User: My target is an archaeal DUF1922 domain-containing protein: MYVVVSCQRCNNLLLGDTRHRTRACPHCGLRMVLRGRRVLAKTESSQDAVAMIQELKKRDAEES

My starting design is an antibody Fv: VH: QVQLKESGPGLVAPSQSLSITCTVSGFSLTDRNNNWIRQPPGKGLEWLGMITDSGITMYNSALKSRLSITKDNSKSQVFLKMNSLQTDDTARYYCARRDTGPADTFGFVYWGQGTLVTVSA VL: DIQMTQTTSSLSASLGDRVTISCRASHDEAFDVNWYQQKPDGTLKLLIYYVKNLHSGVPSRFSGSGSGTDYSLTISNLEQEDVATYFCQQSGDYPYTFGGGTKLEIK

Computed backbone of the complex, before any changes:
């Protein structure tokens, strides 16, 4: 399952794969445990994951 | 228009230090990360590290003890320093950027032309 | 570290052919896989990001596929301008790593 979470350090949105316990933030490098992070969106589809995070990033940029 | 351009010394003797400058235009270094990648002649690509918009650095662990990445936001310049050069550090050195905004492509979209550094006695 | 392996280092094909370039990851954390074209003059260009997403301005004859540890780039209807070296790259974990490249030539 693919999830969108925010990075604890830089607050950028990132895509994680819940088959793995951790994900290093692709923006700042902080390694985070995915379990226990607030999940902003999720999908089973790797194809849909890109569109999902891009839409959330667009929405987040408009609210700032 | 986003551009990145590397400038380096060309020829360096073994055991000395390498310094390369990446000059960027079309964006601010306070808004985007910058990455360093090298390619030895006839070989593949190796990611060296990055410096973030906020100044956090991340290094390839294989090279971490010899690398330093810094930047000067006001000059739009990113600096790569590598100590203790060996002949196998001969490579073309690139700076590259991925997009982190709403249109994030997850890949390195913008590349400099690269600068060749030859390490020879 | 995640190793990315392109077992075919060189490939020769005819104009109009369909070619497939393979890339294997040592670990399935590599799920964020990208493909690059390096022209003979050394210039690098992003083709495909996140396995199968075509980058803007890239011809639709390029496509990507894969999951887990197995990834591929396909070029349909091969053209002379496709003479280049092709690299896969993973951004699933640091350090980011590239495949060794596959050099494509037209015979």
């Amino acid at each position: 399952m693919y999830v969108v979470v925010s990075c604890q350090r830089c607050n950028n949105l990132l895509l994680g794969d819940t088959r793995h316990r951790t994900r290093a933030c692709p923006h700042c490098g902080l390694r985070m445990v995915l379990r226990g992070r607030r999940v902003l969106a999720k999908t089973e589809s790797s194809q849909d994951a890109v569109a999902m995070i891009q839409e959330l990033k667009k929405r987040d940029a408009e609210e700032s | 228009q986003v551009q990145l351009k590397e400038s380096g010394p060309g020829l360096v003797a073994p055991s000395q230090s390498l310094s390369i400058t990446c000059t960027v235009s079309g964006f601010s270094l306070t808004d985007r990360n910058n990455n360093w990648i090298r390619q030895p002649p006839g070989k593949g690509l190796e990611w060296l590290g990055m410096i973030t918009d906020s100044g956090i650095t991340m290094y390839n662990s294989a090279l971490k003890s010899r690398l330093s990445i810094t930047k000067d936001n006001s000059k739009s310049q990113v600096f790569l320093k590598m100590n203790s050069l060996q002949t196998d550090d001969t490579a073309r050195y690139y700076c590259a950027r991925r997009d982190t905004g709403p249109a994030d492509t997850f890949g390195f979209v913008y590349w400099g032309q690269g600068t060749l550094v030859t390490v020879s006695a | 570290d995640i190793q990315m392996t392109q077992t075919t280092s060189s490939l020769s094909a005819s104009l109009g052919d369909r070619v497939t370039i393979s890339c294997r990851a040592s670990h399935d954390e590599a799920f964020d896989v990208n493909w690059y074209q390096q022209k003979p003059d050394g210039t690098l260009k992003l083709l495909i990001y996140y396995v199968k997403n075509l980058h803007s301005g890239v011809p639709s004859r390029f496509s990507g596929s894969g999951s887990g540890t197995d990834y591929s780039l396909t070029i349909s209807n091969l053209e002379q301008e496709d003479v280049a070296t092709y690299f896969c790259q993973q951004s699933g974990d640091y350090p980011y790593t590239f495949g060794g490249g596959t050099k494509l030539e037209i015979k």

How does it sit on the target?

Expert: All structures and outcomes here are predictions from modelled interfaces, not measurements. H: and L: mark the binder's heavy and light chains, target residues have no prefix, and numbering is sequential along each chain.

The target's P26 to G29 stretch meets both chains. H:N33 hydrogen-bonds to the H27 backbone, CDR-H2 rests against C28, G29 and R9, and L:Y94 covers A24 and G29 while bonding to the C25 and P26 backbones. L:D28 and L:D93 form salt bridges with R19 and R31, respectively. Along the target's helix, L:Y50 touches V50 and the nearby strand residue L15, H:F106 meets I53, and H:P102 lies against K57 and K58.

User: What does H:D104S + L:G92L do?

Expert: Predicted affinity falls sharply. H:D104 in CDR-H3 only grazes Q54 and K57, while the backbone of L:G92 in CDR-L3 hydrogen-bonds to R23. The mutant has no reliable pose. Leucine may fit poorly where glycine sits, but neither substitution is isolated.

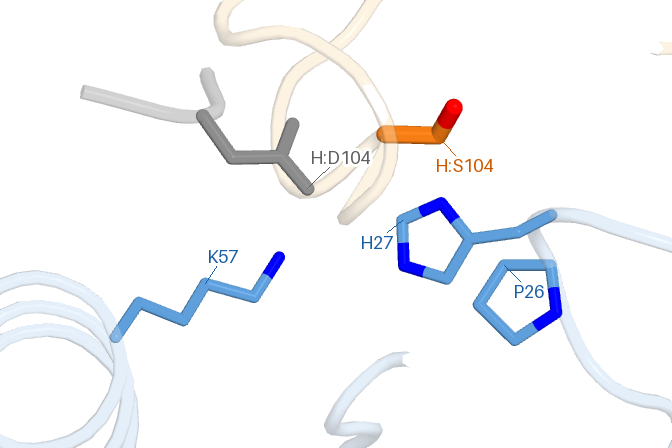
H:D104S near P26, H27 and K57, with the mutant laid onto the earlier pose, the old side chain gray, the new one orange and target residues blue. Each close-up shows one of several predicted models, with close polar atoms joined by dashes; the description keeps to bonds found in a majority of the models.

User: And L:N53R?

Expert: The modelled interaction gets weaker. In CDR-L2, the asparagine just brushes V50, whereas arginine packs against it and hydrogen-bonds to Q47. L:Y50 also gains contacts, but L:F31 loses its packing on R23. These mostly added contacts do not explain the decline.

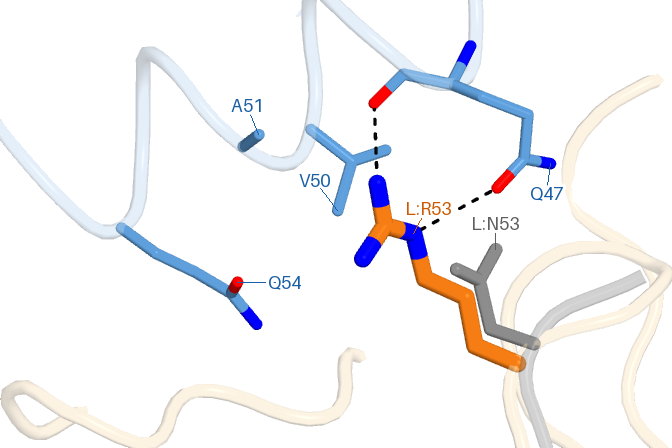
L:N53R with Q47, V50, A51 and Q54.

User: How does L:Y50Q fare?

Expert: This mutant is much less likely to bind, by the model. The CDR-L2 tyrosine spans L15 and V50, and glutamine keeps only V50. New contacts elsewhere, including a salt bridge from L:D32 to R23, do not compensate. This hydrophobic patch probably needs the broad ring to cover it.

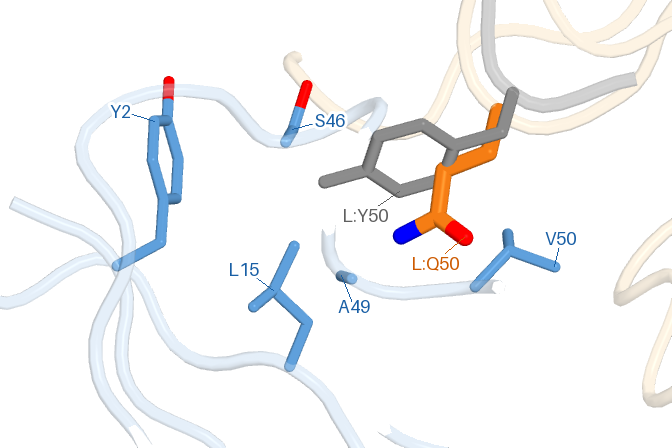
L:Y50Q with Y2, L15 and V50.

User: What about L:K52R?

Expert: Predicted affinity rises, and this mutant replaces the start as the working design. Both side chains lie against Q47 from CDR-L2, and both are positive. Arginine's flat guanidinium group may suit that surface, although the contacts show no difference.

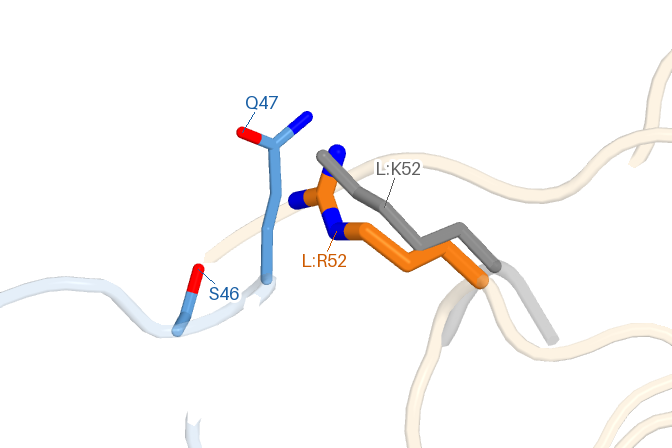
L:K52R beside S46 and Q47.

User: What happens with H:D53W + L:R52Y?

Expert: The modelled interaction weakens relative to the working design. In CDR-H2, H:D53 hydrogen-bonds to H27, while tryptophan instead leans on C10 and C28. L:Y52 keeps the Q47 contact and adds packing and a hydrogen bond at S46. Losing the H27 bond or the arginine could outweigh the extra packing.

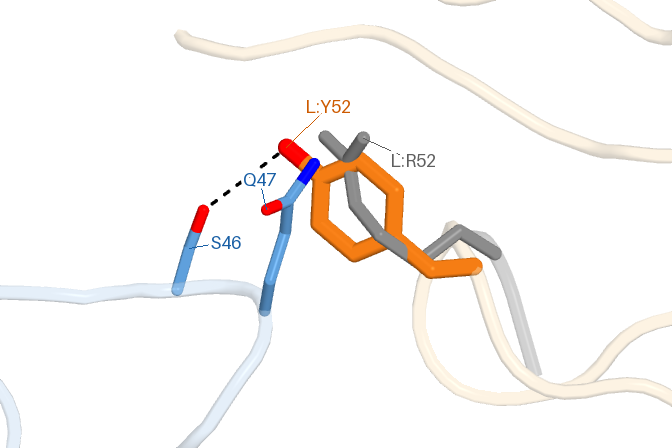
L:R52Y beside S46 and Q47.

User: And L:R52W + L:D93Q?

Expert: Predicted affinity drops steeply. The pair removes the arginine against Q47 and the CDR-L3 charge that pairs with R31, and the mutant cannot be placed with confidence. Neutral glutamine cannot form that salt bridge, but the bulky tryptophan may also contribute.

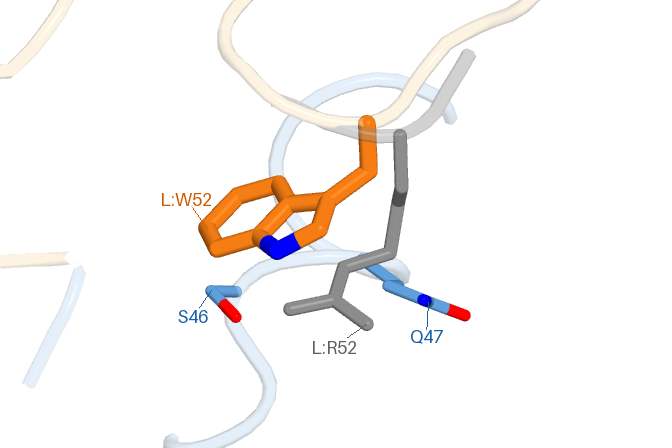
L:R52W beside S46 and Q47.

User: What comes of L:Y50S + L:D93E?

Expert: By the model, binding becomes far less likely. No dependable pose emerges. Serine is probably too small to cover L15 and V50 as tyrosine does. Glutamate retains the charge that pairs with R31, and whether its extra length matters cannot be separated out.

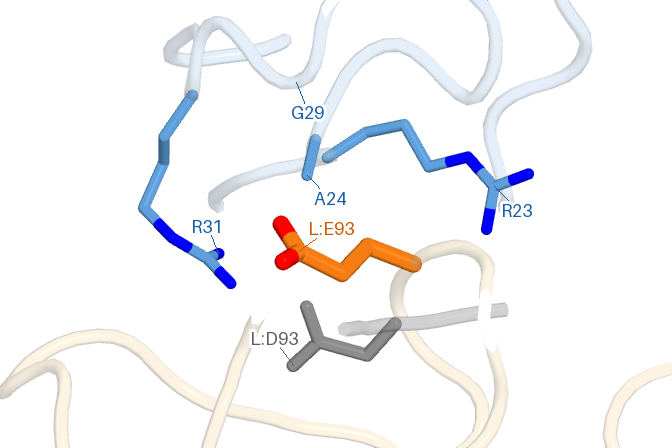
L:D93E with R23, A24, G29 and R31.

User: How about L:R52D + L:Y94D?

Expert: Predicted affinity falls. L:D52 stays against Q47 and forms hydrogen bonds with it and S46. In CDR-L3, L:D94 gains a salt bridge to R31 but gives up tyrosine's packing on A24 and G29 and its bonds to the C25 and P26 backbones. L:Y49 also loses a hydrogen bond to Q54. The new polar contacts seem a poor exchange.

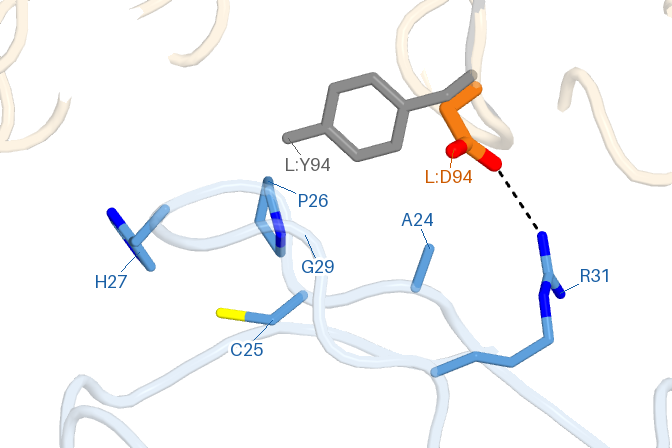
L:Y94D with A24, C25, P26, G29 and R31.

User: What does L:G92R + L:D93N give?

Expert: A much weaker modelled interaction. The original residues engage R23 and R31, and the mutant has no trustworthy pose. Adding a positive charge and removing a negative one beside two target arginines plausibly causes repulsion, and losing glycine could also strain the loop.

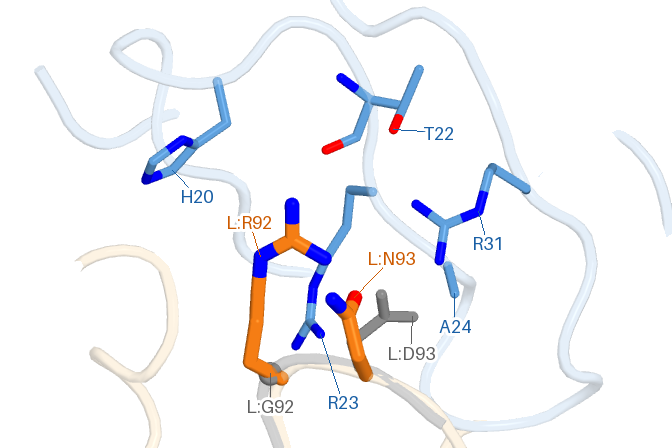
L:G92R + L:D93N near H20, R23 and R31, with the mutant laid onto the earlier pose.

User: And L:D28Y + L:Y50T?

Expert: Predicted affinity falls a long way. In CDR-L1, L:D28 has a salt bridge to R19 and a hydrogen bond to H20, while tyrosine merely rests on H20. L:T50 keeps V50 but loses L15, as glutamine does, although L:F31 now reaches L15. Either substitution could be costly.

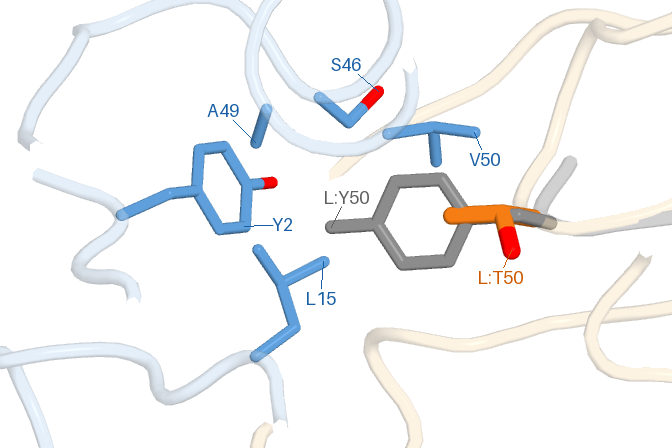
L:Y50T with Y2, L15 and V50.

User: What about L:F31D + L:Y49H?

Expert: The modelled interaction gets stronger, and both substitutions join L:K52R in the working design. In CDR-L1, phenylalanine's packing on G16, D17 and R23 gives way to a salt bridge with R19, though the aspartate sits near the like-charged D17. Framework residue L:Y49 hydrogen-bonds to Q54, whereas histidine only skims V50 and Q54, and the H:A103 backbone now bonds to Q54. The new polar contacts may outweigh the losses, but neither substitution can take the credit alone.

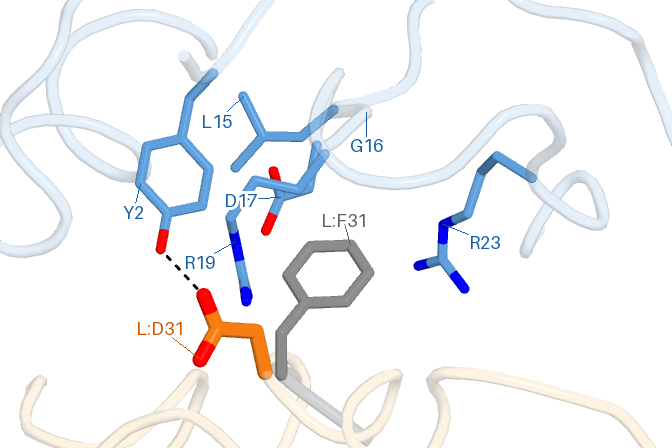
L:F31D with G16, D17, R19 and R23.

User: How does L:Y94R do?

Expert: It is far less likely to bind, by the model. In the working design, tyrosine covers A24 and G29 and bonds to the C25 backbone. With arginine, the pose is uncertain. This single substitution suggests that the site depends on the ring and its hydroxyl.

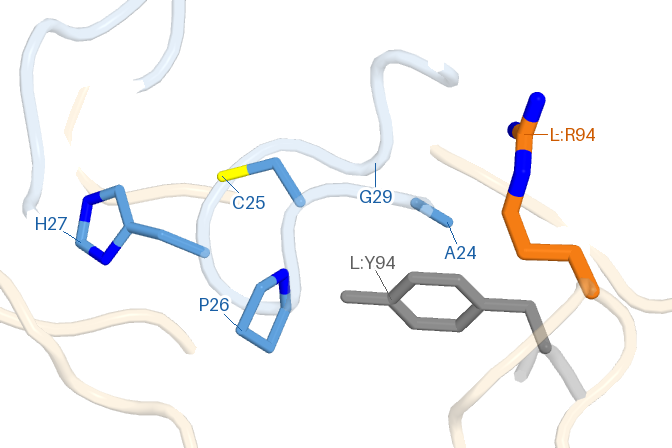
L:Y94R with A24, C25, P26 and G29.

User: And L:R52D + L:N53I?

Expert: There is a large fall in predicted affinity. Aspartate hardly reaches S46 and Q47, losing arginine's packing on Q47. Isoleucine keeps asparagine's current contact with V50 and adds Q47. Losing L:R52 may matter, but these modest contact changes do not explain the size of the fall.

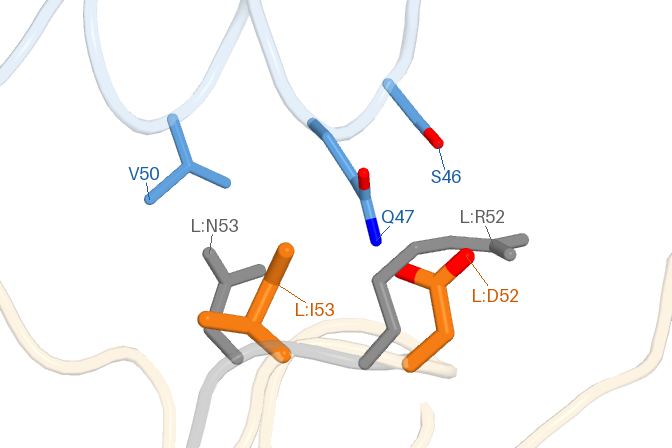
L:R52D + L:N53I with S46, Q47 and V50.

User: What happens with H:T100L + L:Y94P?

Expert: The modelled interaction becomes weaker. In CDR-H3, leucine keeps threonine's H27 contact and adds P26 and a backbone hydrogen bond with K57. Proline retains A24 but loses G29 and the C25 bond. Other contacts shift too: H:R98 approaches the like-charged R23, and H:I56 leaves R9. The missing tyrosine is a plausible cause among several.

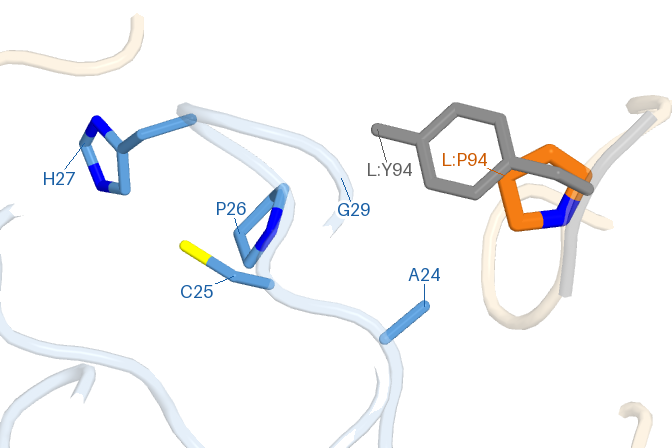
L:Y94P with A24, C25, P26 and G29.

User: How about H:D104G + L:Y94E?

Expert: Binding is much less likely, by the model. In the working design, H:D104 packs and forms a salt bridge with K57, and has a backbone hydrogen bond with Q54. Glycine removes that side chain, while glutamate replaces the ring over A24 and G29. Both could hurt, but there is no reliable pose to inspect.

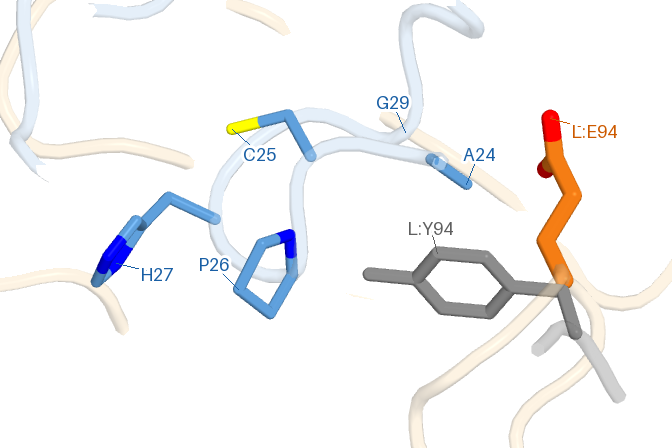
L:Y94E with A24, C25, P26 and G29.

User: What does H:I56L + H:G101H do?

Expert: Predicted affinity declines. H:I56 in CDR-H2 lies against R9, while leucine loses that contact and only brushes C28. In CDR-H3, histidine makes little more contact than glycine, grazing K57 and A61. L:E29 gains a salt bridge to R31, but the lost R9 packing may count for more.

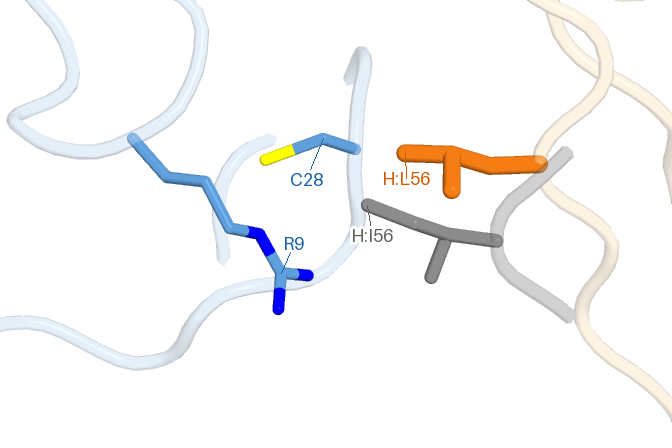
H:I56L with R9 and C28.

User: And H:P102L + H:D104G?

Expert: The modelled interaction gets far weaker. Proline's packing on K58 disappears, with leucine only skimming Q54. Glycine holds none of aspartate's contacts with Q54 and K57, and H:A103 loses its backbone bond to Q54. Together, the substitutions appear to loosen CDR-H3 from the helix, perhaps partly by making it more flexible.

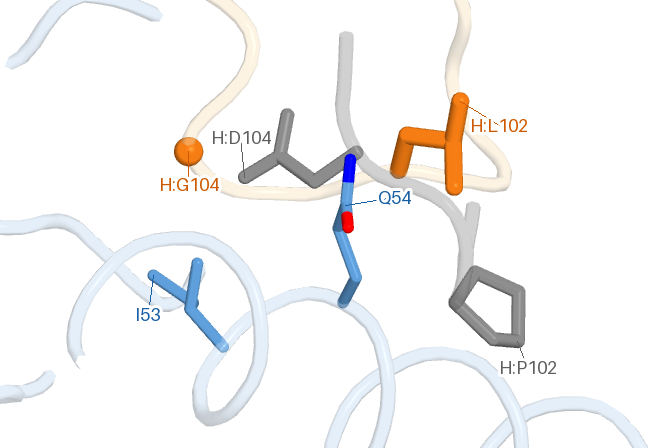
H:P102L + H:D104G near I53 and Q54, with the old binder laid onto the new pose.

User: What about H:D104Y + L:Y96F?

Expert: Predicted affinity rises, and both substitutions enter the working design. H:Y104 gives up the K57 salt bridge but packs along I53, Q54 and K57, keeps the backbone bond with Q54, and hydrogen-bonds to the L13 backbone. In CDR-L3, L:F96 only grazes P26, like the tyrosine it replaces. H:N33 and L:Y94 gain contacts with H27 and P26, respectively, while H:A103 loses its Q54 bond. The new ring on the helix is a plausible explanation, though its effect is not isolated.

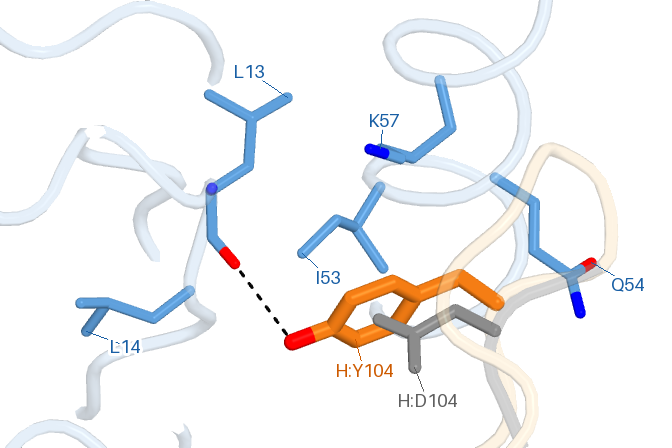
H:D104Y with L13, I53, Q54 and K57.

User: Which design is best overall?

Expert: The one carrying H:D104Y + L:F31D + L:Y49H + L:K52R + L:Y96F. Its predicted affinity is far above the start's, and its interface is modelled with confidence.

Its sequence is: VH: QVQLKESGPGLVAPSQSLSITCTVSGFSLTDRNNNWIRQPPGKGLEWLGMITDSGITMYNSALKSRLSITKDNSKSQVFLKMNSLQTDDTARYYCARRDTGPAYTFGFVYWGQGTLVTVSA VL: DIQMTQTTSSLSASLGDRVTISCRASHDEADDVNWYQQKPDGTLKLLIHYVRNLHSGVPSRFSGSGSGTDYSLTISNLEQEDVATYFCQQSGDYPFTFGGGTKLEIK

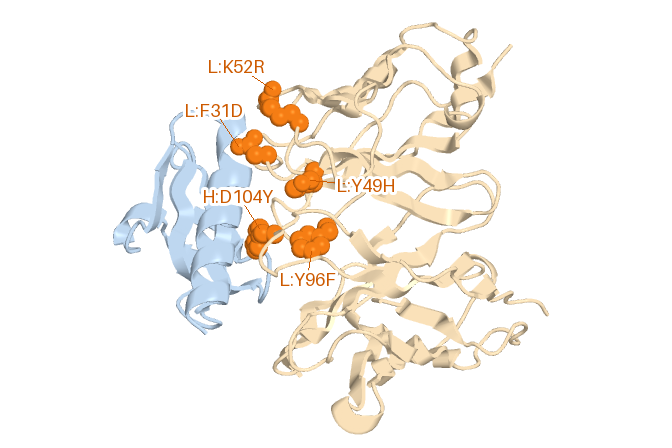
The whole final complex, with the target pale blue, the binder pale orange and side chains that differ from the start as orange spheres.

User: What does this target want from a binder?

Expert: The predictions favor tyrosines at three sites: L:Y50 over Y2, L15 and V50; L:Y94 against A24, P26 and G29, bonding to the target backbone; and H:Y104 along the helix, reaching L13. Single substitutions support the first two, while the third rests on a pair. Around them, H:F106, H:P102 and H:I56 supply nonpolar packing, and H:N33 and H:D53 offer hydrogen bonds to H27.

They also favor arginine at L:52 against Q47, glycine at L:92, and acidic residues facing the target's arginines, with L:D93 at R31 and L:D32 at R23. The case for L:G92 and L:D93 comes only from paired substitutions. L:D31 is less certain still, since its R19 salt bridge is absent from the final model while D17 remains close.

By the model, a binder should avoid replacing L:Y50 or L:Y94 with nonaromatic residues, and probably avoid shrinking H:104 or adding positive charge near R23 and R31. Extra contacts alone, as with L:N53R, do not guarantee higher predicted affinity.